Our target is an antibiotic biosynthesis monooxygenase from Nocardia, or possibly one domain of it. Its sequence is: MTNLVVVARVSATPADADELERRLRLLSDASKTEPGCLEYEVFRSSEHPERFVSIEKYTDADAFAAHRETEHFHSIGLAQVIPMLATRDIQVYPADSRLG

The site combines helices, largely hydrophobic but with some charged residues, and an exposed strand near the end of the chain. Facing it is an antibody Fv, which starts as: VH: EVQLQQSGAELVRAGSSVKMSCKASGYTFTSSYMNWVKQRPGQGLEWIGYISPKYGKTKYNEKFKGKTTLTVDKSSSTAYMQLRSLTSEDSAVYFCARDDGQGWFAILDYWGQGTTLTVSS VL: DIQMTQTTSSLSASLGDRVTISCRASQDLFGLVNWYQQKPDGTVSLLIYYNSKLASGVPSRFSGSGSGTDYSLTISNLEQEDIATYFCQQSPQLPPTFGGGTKLEIK

Co-folded model of the target and the binder:
């Protein structure tokens, strides 16, 4: 059984950066209530304050699928976060236990 | 009804540049990313990159950096792709394709009819 | 880049048949796979997204399934209009990559 890790690199225009942070905080807080969401942390770049990274960990693929079906994914993620992104790069990785 | 109407077939000489267009209608042009995909006979489909029409920001497949430039004209709801330094490897059908507005993962819900590019030596 | 393999490049079947088209990935896709149909005239359309969700307007005879590295598209009652080439595409990583396609013909 392999946990999965999501690394989402997103940015907004500089003028929208503080609002993007607020919306990402709302999504993070809601996502942490999911039984299958093991970790969810949002980071803001110190050198490029319009750039953010969320690092998320889910029990398995079913847990991540359930995450994508939640009301907060739709109402916050799709309705509030996605429309204000200038760039996005989302990568999903298996958590490789062989690295210790 | 969402439609992506691409410009006509091109026959161009090696070493030159070409710019093709993709005119969008039936939705708010700035609400979705526009993607471009290359199809060579027998080689399948390759994603070239996307452009955010709202912000003009681009993301390219590393294989196509330096070869391609994606732009938009918001007033005409048109996306453009320019290919430079053409070789026979660039002969292909090129599609524009809309991301379904989700933004998280590439899901290409509407495609243009394709523009055939033939590069002659 | 994630490699996507459709080992069957062409397939012949009879009207009314149940047809399954396979796709294998070089790593776990976590159900993040889409399927596209390209008609003989070159027209491309989305059929399935997120492994099993039907795109708008797609007939219910199309279905997607699979997990891990192995995914499939099934047509439960083959019709003449289903003559096309079918491509899988992975979403978990940029660049998104496609299988080589499976051309479906009617006997």
């Amino acid at each position: 059984m392999t946990n999965l890790v999501v690394v989402a690199r997103v940015s907004a225009t500089p003028a929208d950066a503080d609002e993007l942070e607020r919306r990402l905080r709302l999504l993070s807080d809601a996502s942490k209530t999911e039984p299958g969401c093991l970790e969810y942390e949002v980071f803001r770049s110190s050198e490029h304050p319009e750039r953010f990274v969320s690092i998320e960990k889910y029990t398995d693929a079913d847990a991540f699928a359930a995450h994508r079906e939640t009301e907060h994914f739709h109402s916050i993620g799709l309705a509030q976060v996605i429309p204000m992104l200038a760039t996005r790069d989302i990568q999903v990785y298996p958590a490789d236990s062989r690295l210790g | 009804e969402v439609q992506l109407q691409q410009s006509g077939a091109e026959l161009v000489r090696a070493g030159s540049s070409v710019k093709m267009s993709c005119k969008a209608s039936g939705y708010t042009f700035t609400s979705s990313y526009m993607n471009w995909v290359k199809q060579r006979p027998g080689q399948g489909l390759e994603w070239i990159g996307y452009i955010s029409p709202k912000y003009g920001k681009t993301k390219y497949n590393e294989k196509f950096k330096g070869k391609t430039t994606l732009t938009v004209d918001k007033s005409s709801s048109t996306a453009y792709m320019q290919l430079r330094s053409l070789t026979s490897e660039d002969s292909a059908v090129y599609f524009c394709a809309r991301d379904d507005g989700q933004g998280w993962f590439a899901i290409l819900d509407y495609w243009g009819q394709g523009t055939t590019l033939t590069v002659s030596s | 880049d994630i490699q996507m393999t459709q080992t069957t490049s062409s397939l012949s079947a009879s009207l009314g048949d149940r047809v399954t088209i396979s796709c294998r990935a070089s790593q776990d896709l976590f159900g993040l796979v889409n399927w596209y149909q390209q008609k003989p005239d070159g027209t491309v359309s989305l059929l399935i997204y997120y492994n099993s969700k039907l795109a708008s307007g797609v007939p219910s005879r199309f279905s997607g399934s699979g997990s891990g590295t192995d995914y499939s598209l099934t047509i439960s009652n083959l019709e003449q209009e289903d003559i096309a080439t079918y491509f899988c595409q992975q979403s978990p990583q940029l660049p998104p990559t496609f299988g080589g396609g499976t051309k479906l013909e009617i006997k």

Antibody residues carry H: or L: for heavy or light chain and are numbered sequentially along each chain; unprefixed residues are the target's. Every structure and outcome here is computed, and none is measured.

## Round 1: H:Tyr33

We begin with H:tyrosine 33 to phenylalanine, in the first heavy-chain loop. With it, the antibody is predicted to bind better than the starting design. The tyrosine hydrogen-bonds to the Leu85 backbone and rests against Arg88. Phenylalanine gives up that bond but lies against both Thr87 and Arg88, while H:Lys54 gains a hydrogen bond to the Pro83 backbone. Apparently the hydroxyl is expendable. This becomes the current lead.

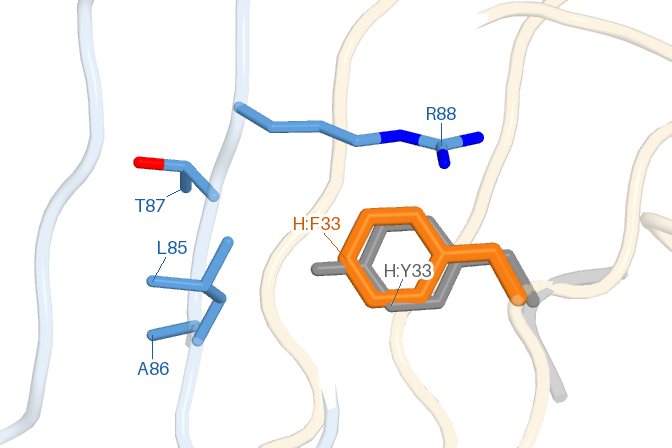
H:Tyr33 to phenylalanine beside Leu85, Thr87 and Arg88, with the old side chain gray, the new one orange and target residues blue. Throughout, dashed lines are the polar contacts of just the one model drawn; a bond that most other predictions lack is treated as absent in the text.

## Round 2: H:Gln102

Next is H:glutamine 102 to aspartate, in the third heavy-chain loop. The modeled complex suggests essentially unchanged binding. Either side chain only grazes Phe73 and Leu78, so the new charge probably has little to act on. We keep glutamine.

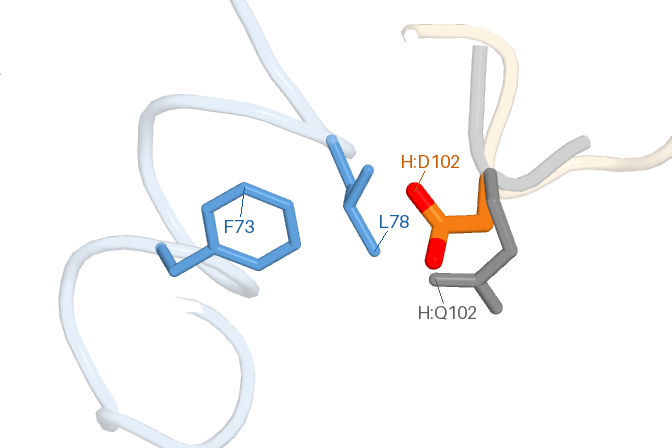
H:Gln102 to aspartate, with Phe73 and Leu78.

## Round 3: L:Leu32

In the first light-chain loop, we take L:leucine 32 to threonine. Predicted affinity sinks below the current lead's. Leucine sits against Val92, whereas the shorter threonine merely brushes Arg68. Elsewhere, H:Tyr55 gains a hydrogen bond to Asp16 and H:Lys54 loses its bond to Pro83. The missing hydrophobic contact is a likely cost, and leucine stays.

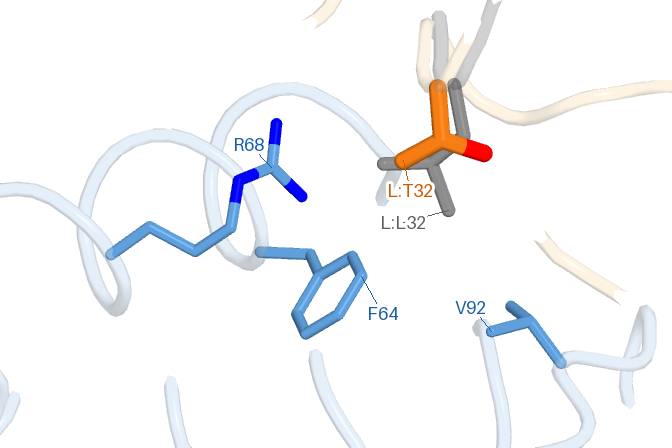
L:Leu32 to threonine, with Phe64, Arg68 and Val92.

## Round 4: L:Pro92

Now consider L:proline 92 to alanine, in the third light-chain loop. This version is expected to bind better. Both residues make a backbone-to-backbone hydrogen bond with the target's Val92, but only proline also presses against it. The contacts don't explain the gain, though removing the ring may let the backbones pair more comfortably. Alanine joins the current lead.

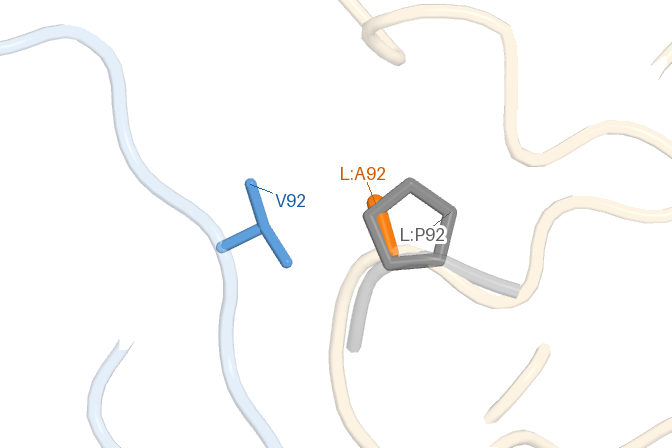
L:Pro92 to alanine, with the target's Val92.

## Round 5: H:Gly103

Here we change H:glycine 103 to serine. The model suggests that binding holds about steady. Glycine's backbone hydrogen bond to Arg88 goes, and serine makes only glancing contact with Leu78, Ile82 and Arg88. That bond seems dispensable, but with nothing gained we keep glycine.

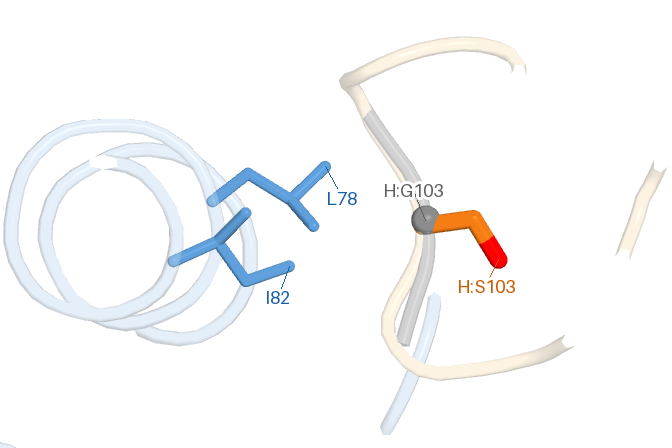
H:Gly103 to serine, with Leu78 and Ile82.

## Round 6: L:Phe30 and L:Leu94

This round pairs L:phenylalanine 30 to methionine with L:leucine 94 to isoleucine. Computed affinity falls far below the current lead's. The phenylalanine ring spans Leu4, Ala61, Val92, Tyr93 and Pro94; methionine retains only Leu4 and Pro94. Isoleucine still touches Asp89 but lacks leucine's backbone hydrogen bond to Gln91. Either loss could contribute, and neither mutation is kept.

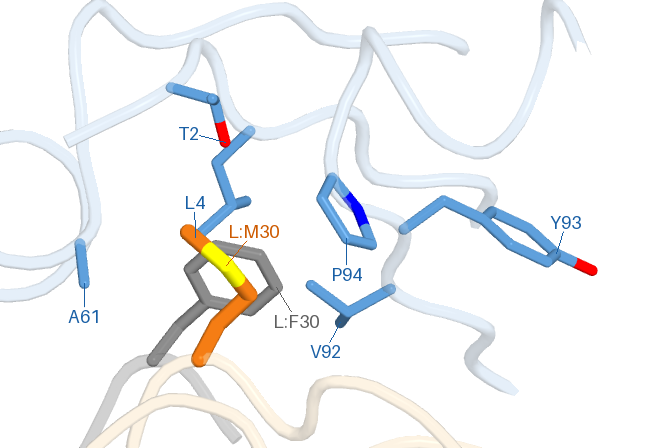
L:Phe30 to methionine, with Leu4, Ala61, Val92, Tyr93 and Pro94.

## Round 7: H:Asp99 and H:Gly101

We combine H:aspartate 99 to glutamate with H:glycine 101 to glutamine. The antibody is predicted to bind about as well as before. Glutamate preserves the salt bridge to Arg88 despite its extra length. H:101 stays peripheral, skimming Leu78 instead of Ile82. The current lead stands.

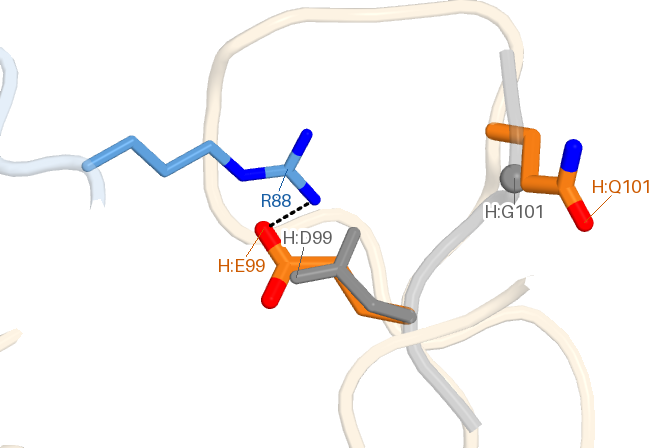
H:Asp99 to glutamate and H:Gly101 to glutamine, with Arg88.

## Round 8: H:Asp99

Now we take H:aspartate 99 to serine. The modeled complex suggests looser binding. Short and neutral, serine loses the Arg88 salt bridge and finds no lasting partner, while H:Phe105 slips off Val92. Together with the glutamate result, this suggests that negative charge matters here more than exact length. Aspartate stays.

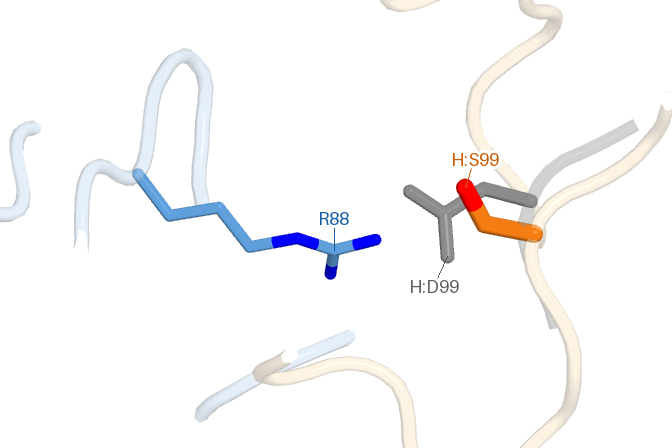
H:Asp99 to serine, with Arg88.

## Round 9: L:Ala92

We return to the light chain for L:alanine 92 to aspartate. Predicted affinity drops. The backbone bond to Val92 survives, but aspartate now lies against that valine, and H:Phe105 loses contact with it. A charge beside a hydrophobic residue is probably unwelcome, and since alanine also outperforms proline, a small side chain seems to suit this spot. We keep alanine.

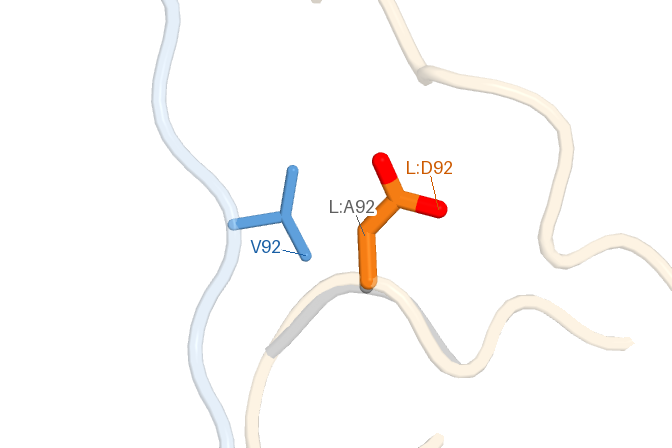
L:Ala92 to aspartate, with the target's Val92.

## Round 10: H:Tyr55 and H:Lys57

In the second heavy-chain loop come H:tyrosine 55 to phenylalanine and H:lysine 57 to serine. Together, they are expected to improve binding. Phenylalanine keeps the ring's contacts with Thr13, Met84, Leu85 and Ala86. Lysine lies along Ala86 and Thr87; serine leaves Thr87 but stays against Ala86 and hydrogen-bonds to its backbone. That bond may help, though we can't divide the credit. Both mutations enter the current lead.

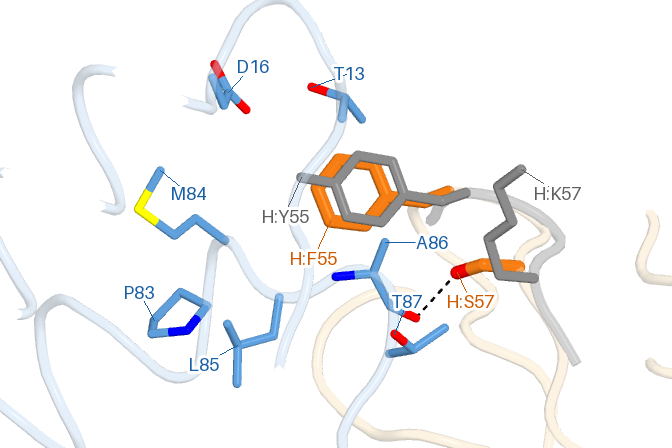
H:Tyr55 to phenylalanine and H:Lys57 to serine, with Thr13, Met84, Leu85, Ala86 and Thr87.

## Round 11: L:Phe30 and L:Leu32

We pair L:phenylalanine 30 to leucine with L:leucine 32 to glutamine. The model points to weaker binding. L:Leu30 misses Thr2 and Ala61, both reached by the ring. L:Gln32 keeps the contacts with Phe64 and Val92 and adds a hydrogen bond to Arg68.

Elsewhere, L:Asp28 gains contact with Pro94, but H:Trp104 leaves Gly77, and the hydrogen bonds from L:Gln93 to Val92 and L:Leu94 to Gln91 disappear. The losses apparently outweigh the gains, and both mutations are set aside.

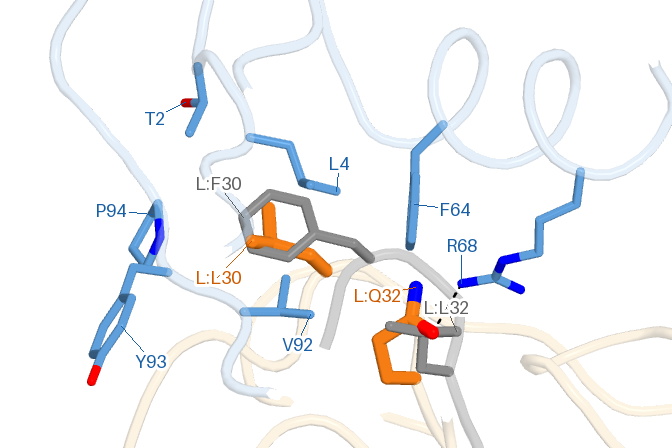
L:Phe30 to leucine and L:Leu32 to glutamine, with Thr2, Leu4, Phe64, Arg68, Val92, Tyr93 and Pro94.

## Round 12: H:Trp104 and L:Tyr50

Next come H:tryptophan 104 to serine and L:tyrosine 50 to glutamine. Computed affinity sinks far below the current lead's. Tryptophan covers a hydrophobic patch of Phe73, Gly77, Val81, Ile82, Leu85 and Ile90, while serine just brushes Arg68 and Arg88. Glutamine scarcely reaches Arg68, where the tyrosine rests, and H:Phe105 loses Phe64. Uncovering the patch is a plausible cause, but neither mutation is tested alone. Both aromatics stay.

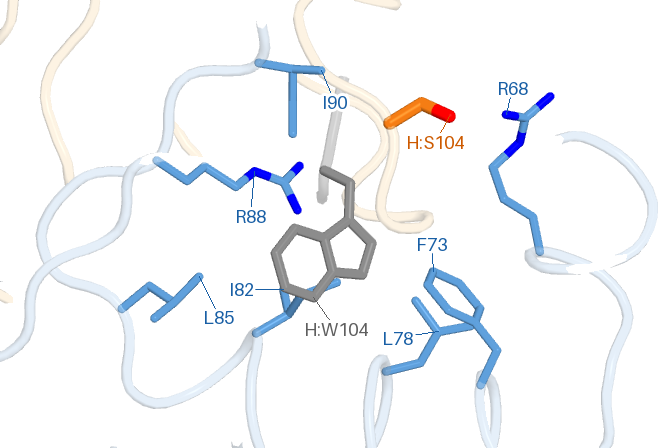
H:Trp104 to serine, with Phe73, Ile82, Leu85, Ile90, Arg68 and Arg88.

## Round 13: L:Leu94

Now we try L:leucine 94 to glycine. The antibody is expected to bind much the same. Contact with Asp89 goes, and L:Leu32 loses Phe64, but the backbone hydrogen bond to Gln91 remains. The isoleucine variant in round 6 lacks that bond, so the backbone may matter more here than the side chain. We keep leucine.

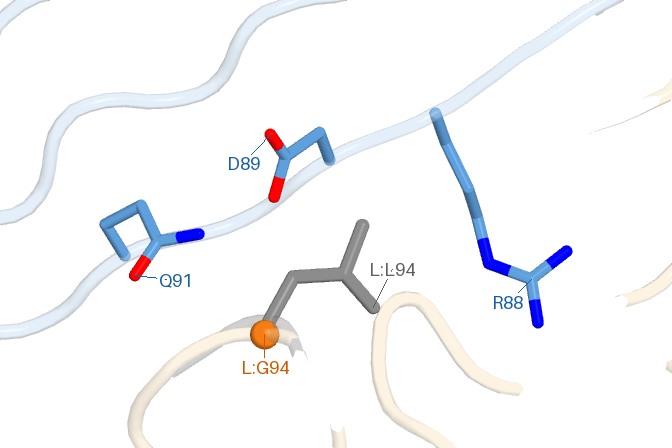
L:Leu94 to glycine, with Asp89 and Gln91.

## Round 14: L:Phe30

Here L:phenylalanine 30 to methionine comes alone. The modeled complex suggests looser binding. Methionine holds Leu4, Val92, Tyr93 and Pro94 but misses Thr2 and Ala61; H:Trp104 also loses Gly77, and L:Leu32 loses Phe64. Like leucine, it covers less ground, so hydrophobicity alone seems insufficient and a broad ring preferable. Phenylalanine stays.

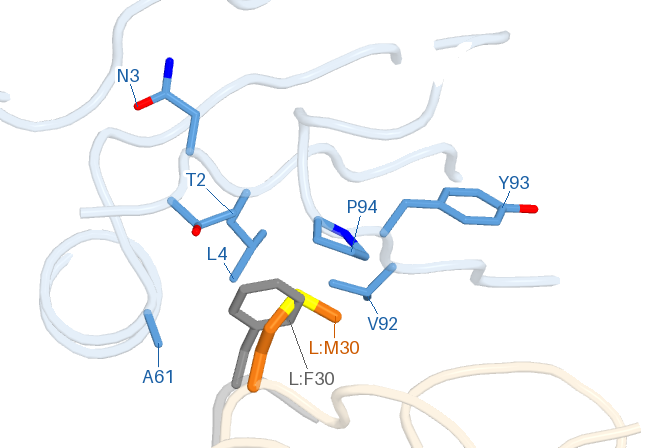
L:Phe30 to methionine, with Thr2, Leu4, Ala61, Val92, Tyr93 and Pro94.

## Round 15: L:Asp28

Nearby, we change L:aspartate 28 to isoleucine. Predicted affinity stays about level. Aspartate only skims Thr2 and Pro94, while isoleucine settles against Pro94. Extra contact at the rim seems to count for little, and aspartate remains.

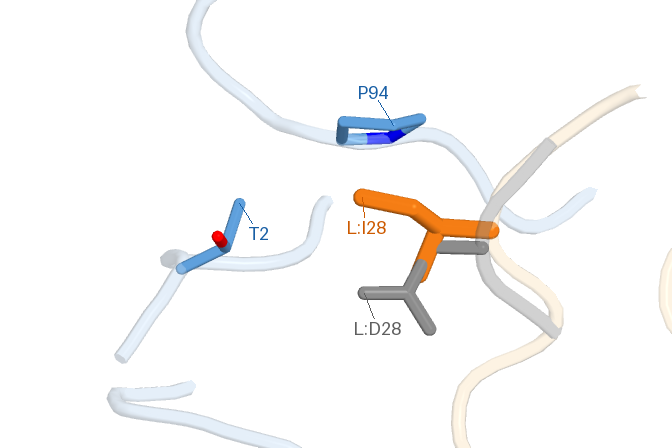
L:Asp28 to isoleucine, with Thr2 and Pro94.

## Round 16: H:Ser57

We turn to H:serine 57 to tyrosine. The antibody is predicted to bind far worse. Tyrosine lies against Ala86 and Thr87, as lysine did, but forfeits the hydrogen bond to the Ala86 backbone. A short hydrogen-bonding side chain probably fits this strand better than a bulky one. Serine stays.

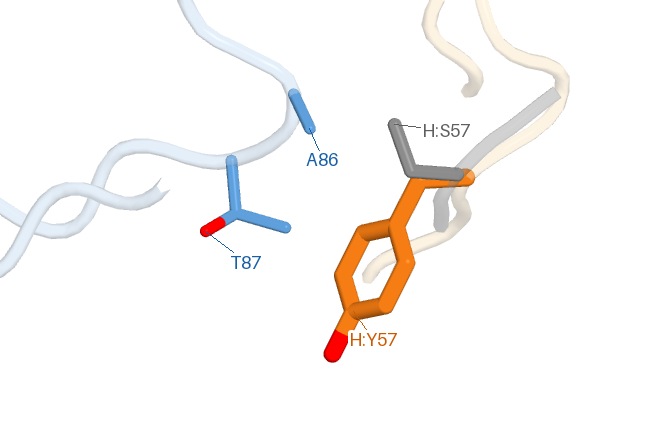
H:Ser57 to tyrosine, with Ala86 and Thr87.

## What this target wants

The best design is the lead from round 10, carrying H:Phe33, H:Phe55, H:Ser57 and L:Ala92. It is predicted to bind far better than the start, and the model is confident of its interface. Its sequence is: VH: EVQLQQSGAELVRAGSSVKMSCKASGYTFTSSFMNWVKQRPGQGLEWIGYISPKFGSTKYNEKFKGKTTLTVDKSSSTAYMQLRSLTSEDSAVYFCARDDGQGWFAILDYWGQGTTLTVSS VL: DIQMTQTTSSLSASLGDRVTISCRASQDLFGLVNWYQQKPDGTVSLLIYYNSKLASGVPSRFSGSGSGTDYSLTISNLEQEDIATYFCQQSAQLPPTFGGGTKLEIK

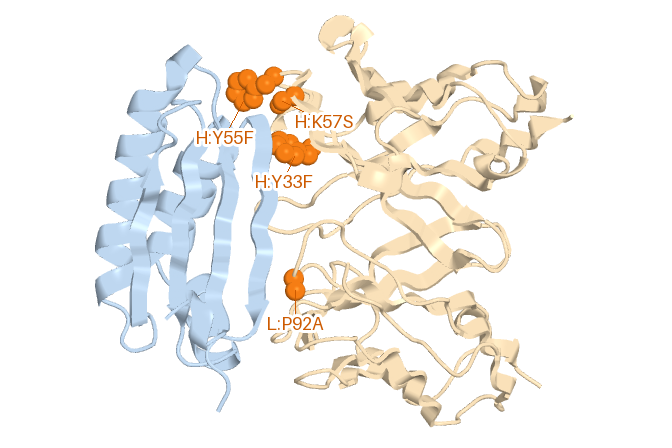
The whole final complex, target pale blue and antibody pale orange, with side chains that differ from the start as orange spheres.

The predictions favor broad aromatics on the hydrophobic patches: L:Phe30 across Leu4, Ala61 and Val92 to Pro94, and probably H:Trp104 around Phe73 and Ile82. H:Phe105 and L:Leu32 add hydrophobic cover at Phe64. Arg88 is best met by an acid at H:99, with H:Phe33 alongside.

Along the exposed strand, the models favor small residues that hydrogen-bond to the target's backbone: serine at H:57, next to the H:Phe55 ring, and alanine at L:92, with L:Gln93 and L:Leu94 adding further bonds. Peripheral positions such as H:102 and L:28 offer little in the variants tried.

The predictions argue against shrinking the hydrophobic anchors, removing the charge at H:99, placing an acid at L:92 or putting a bulky ring at H:57.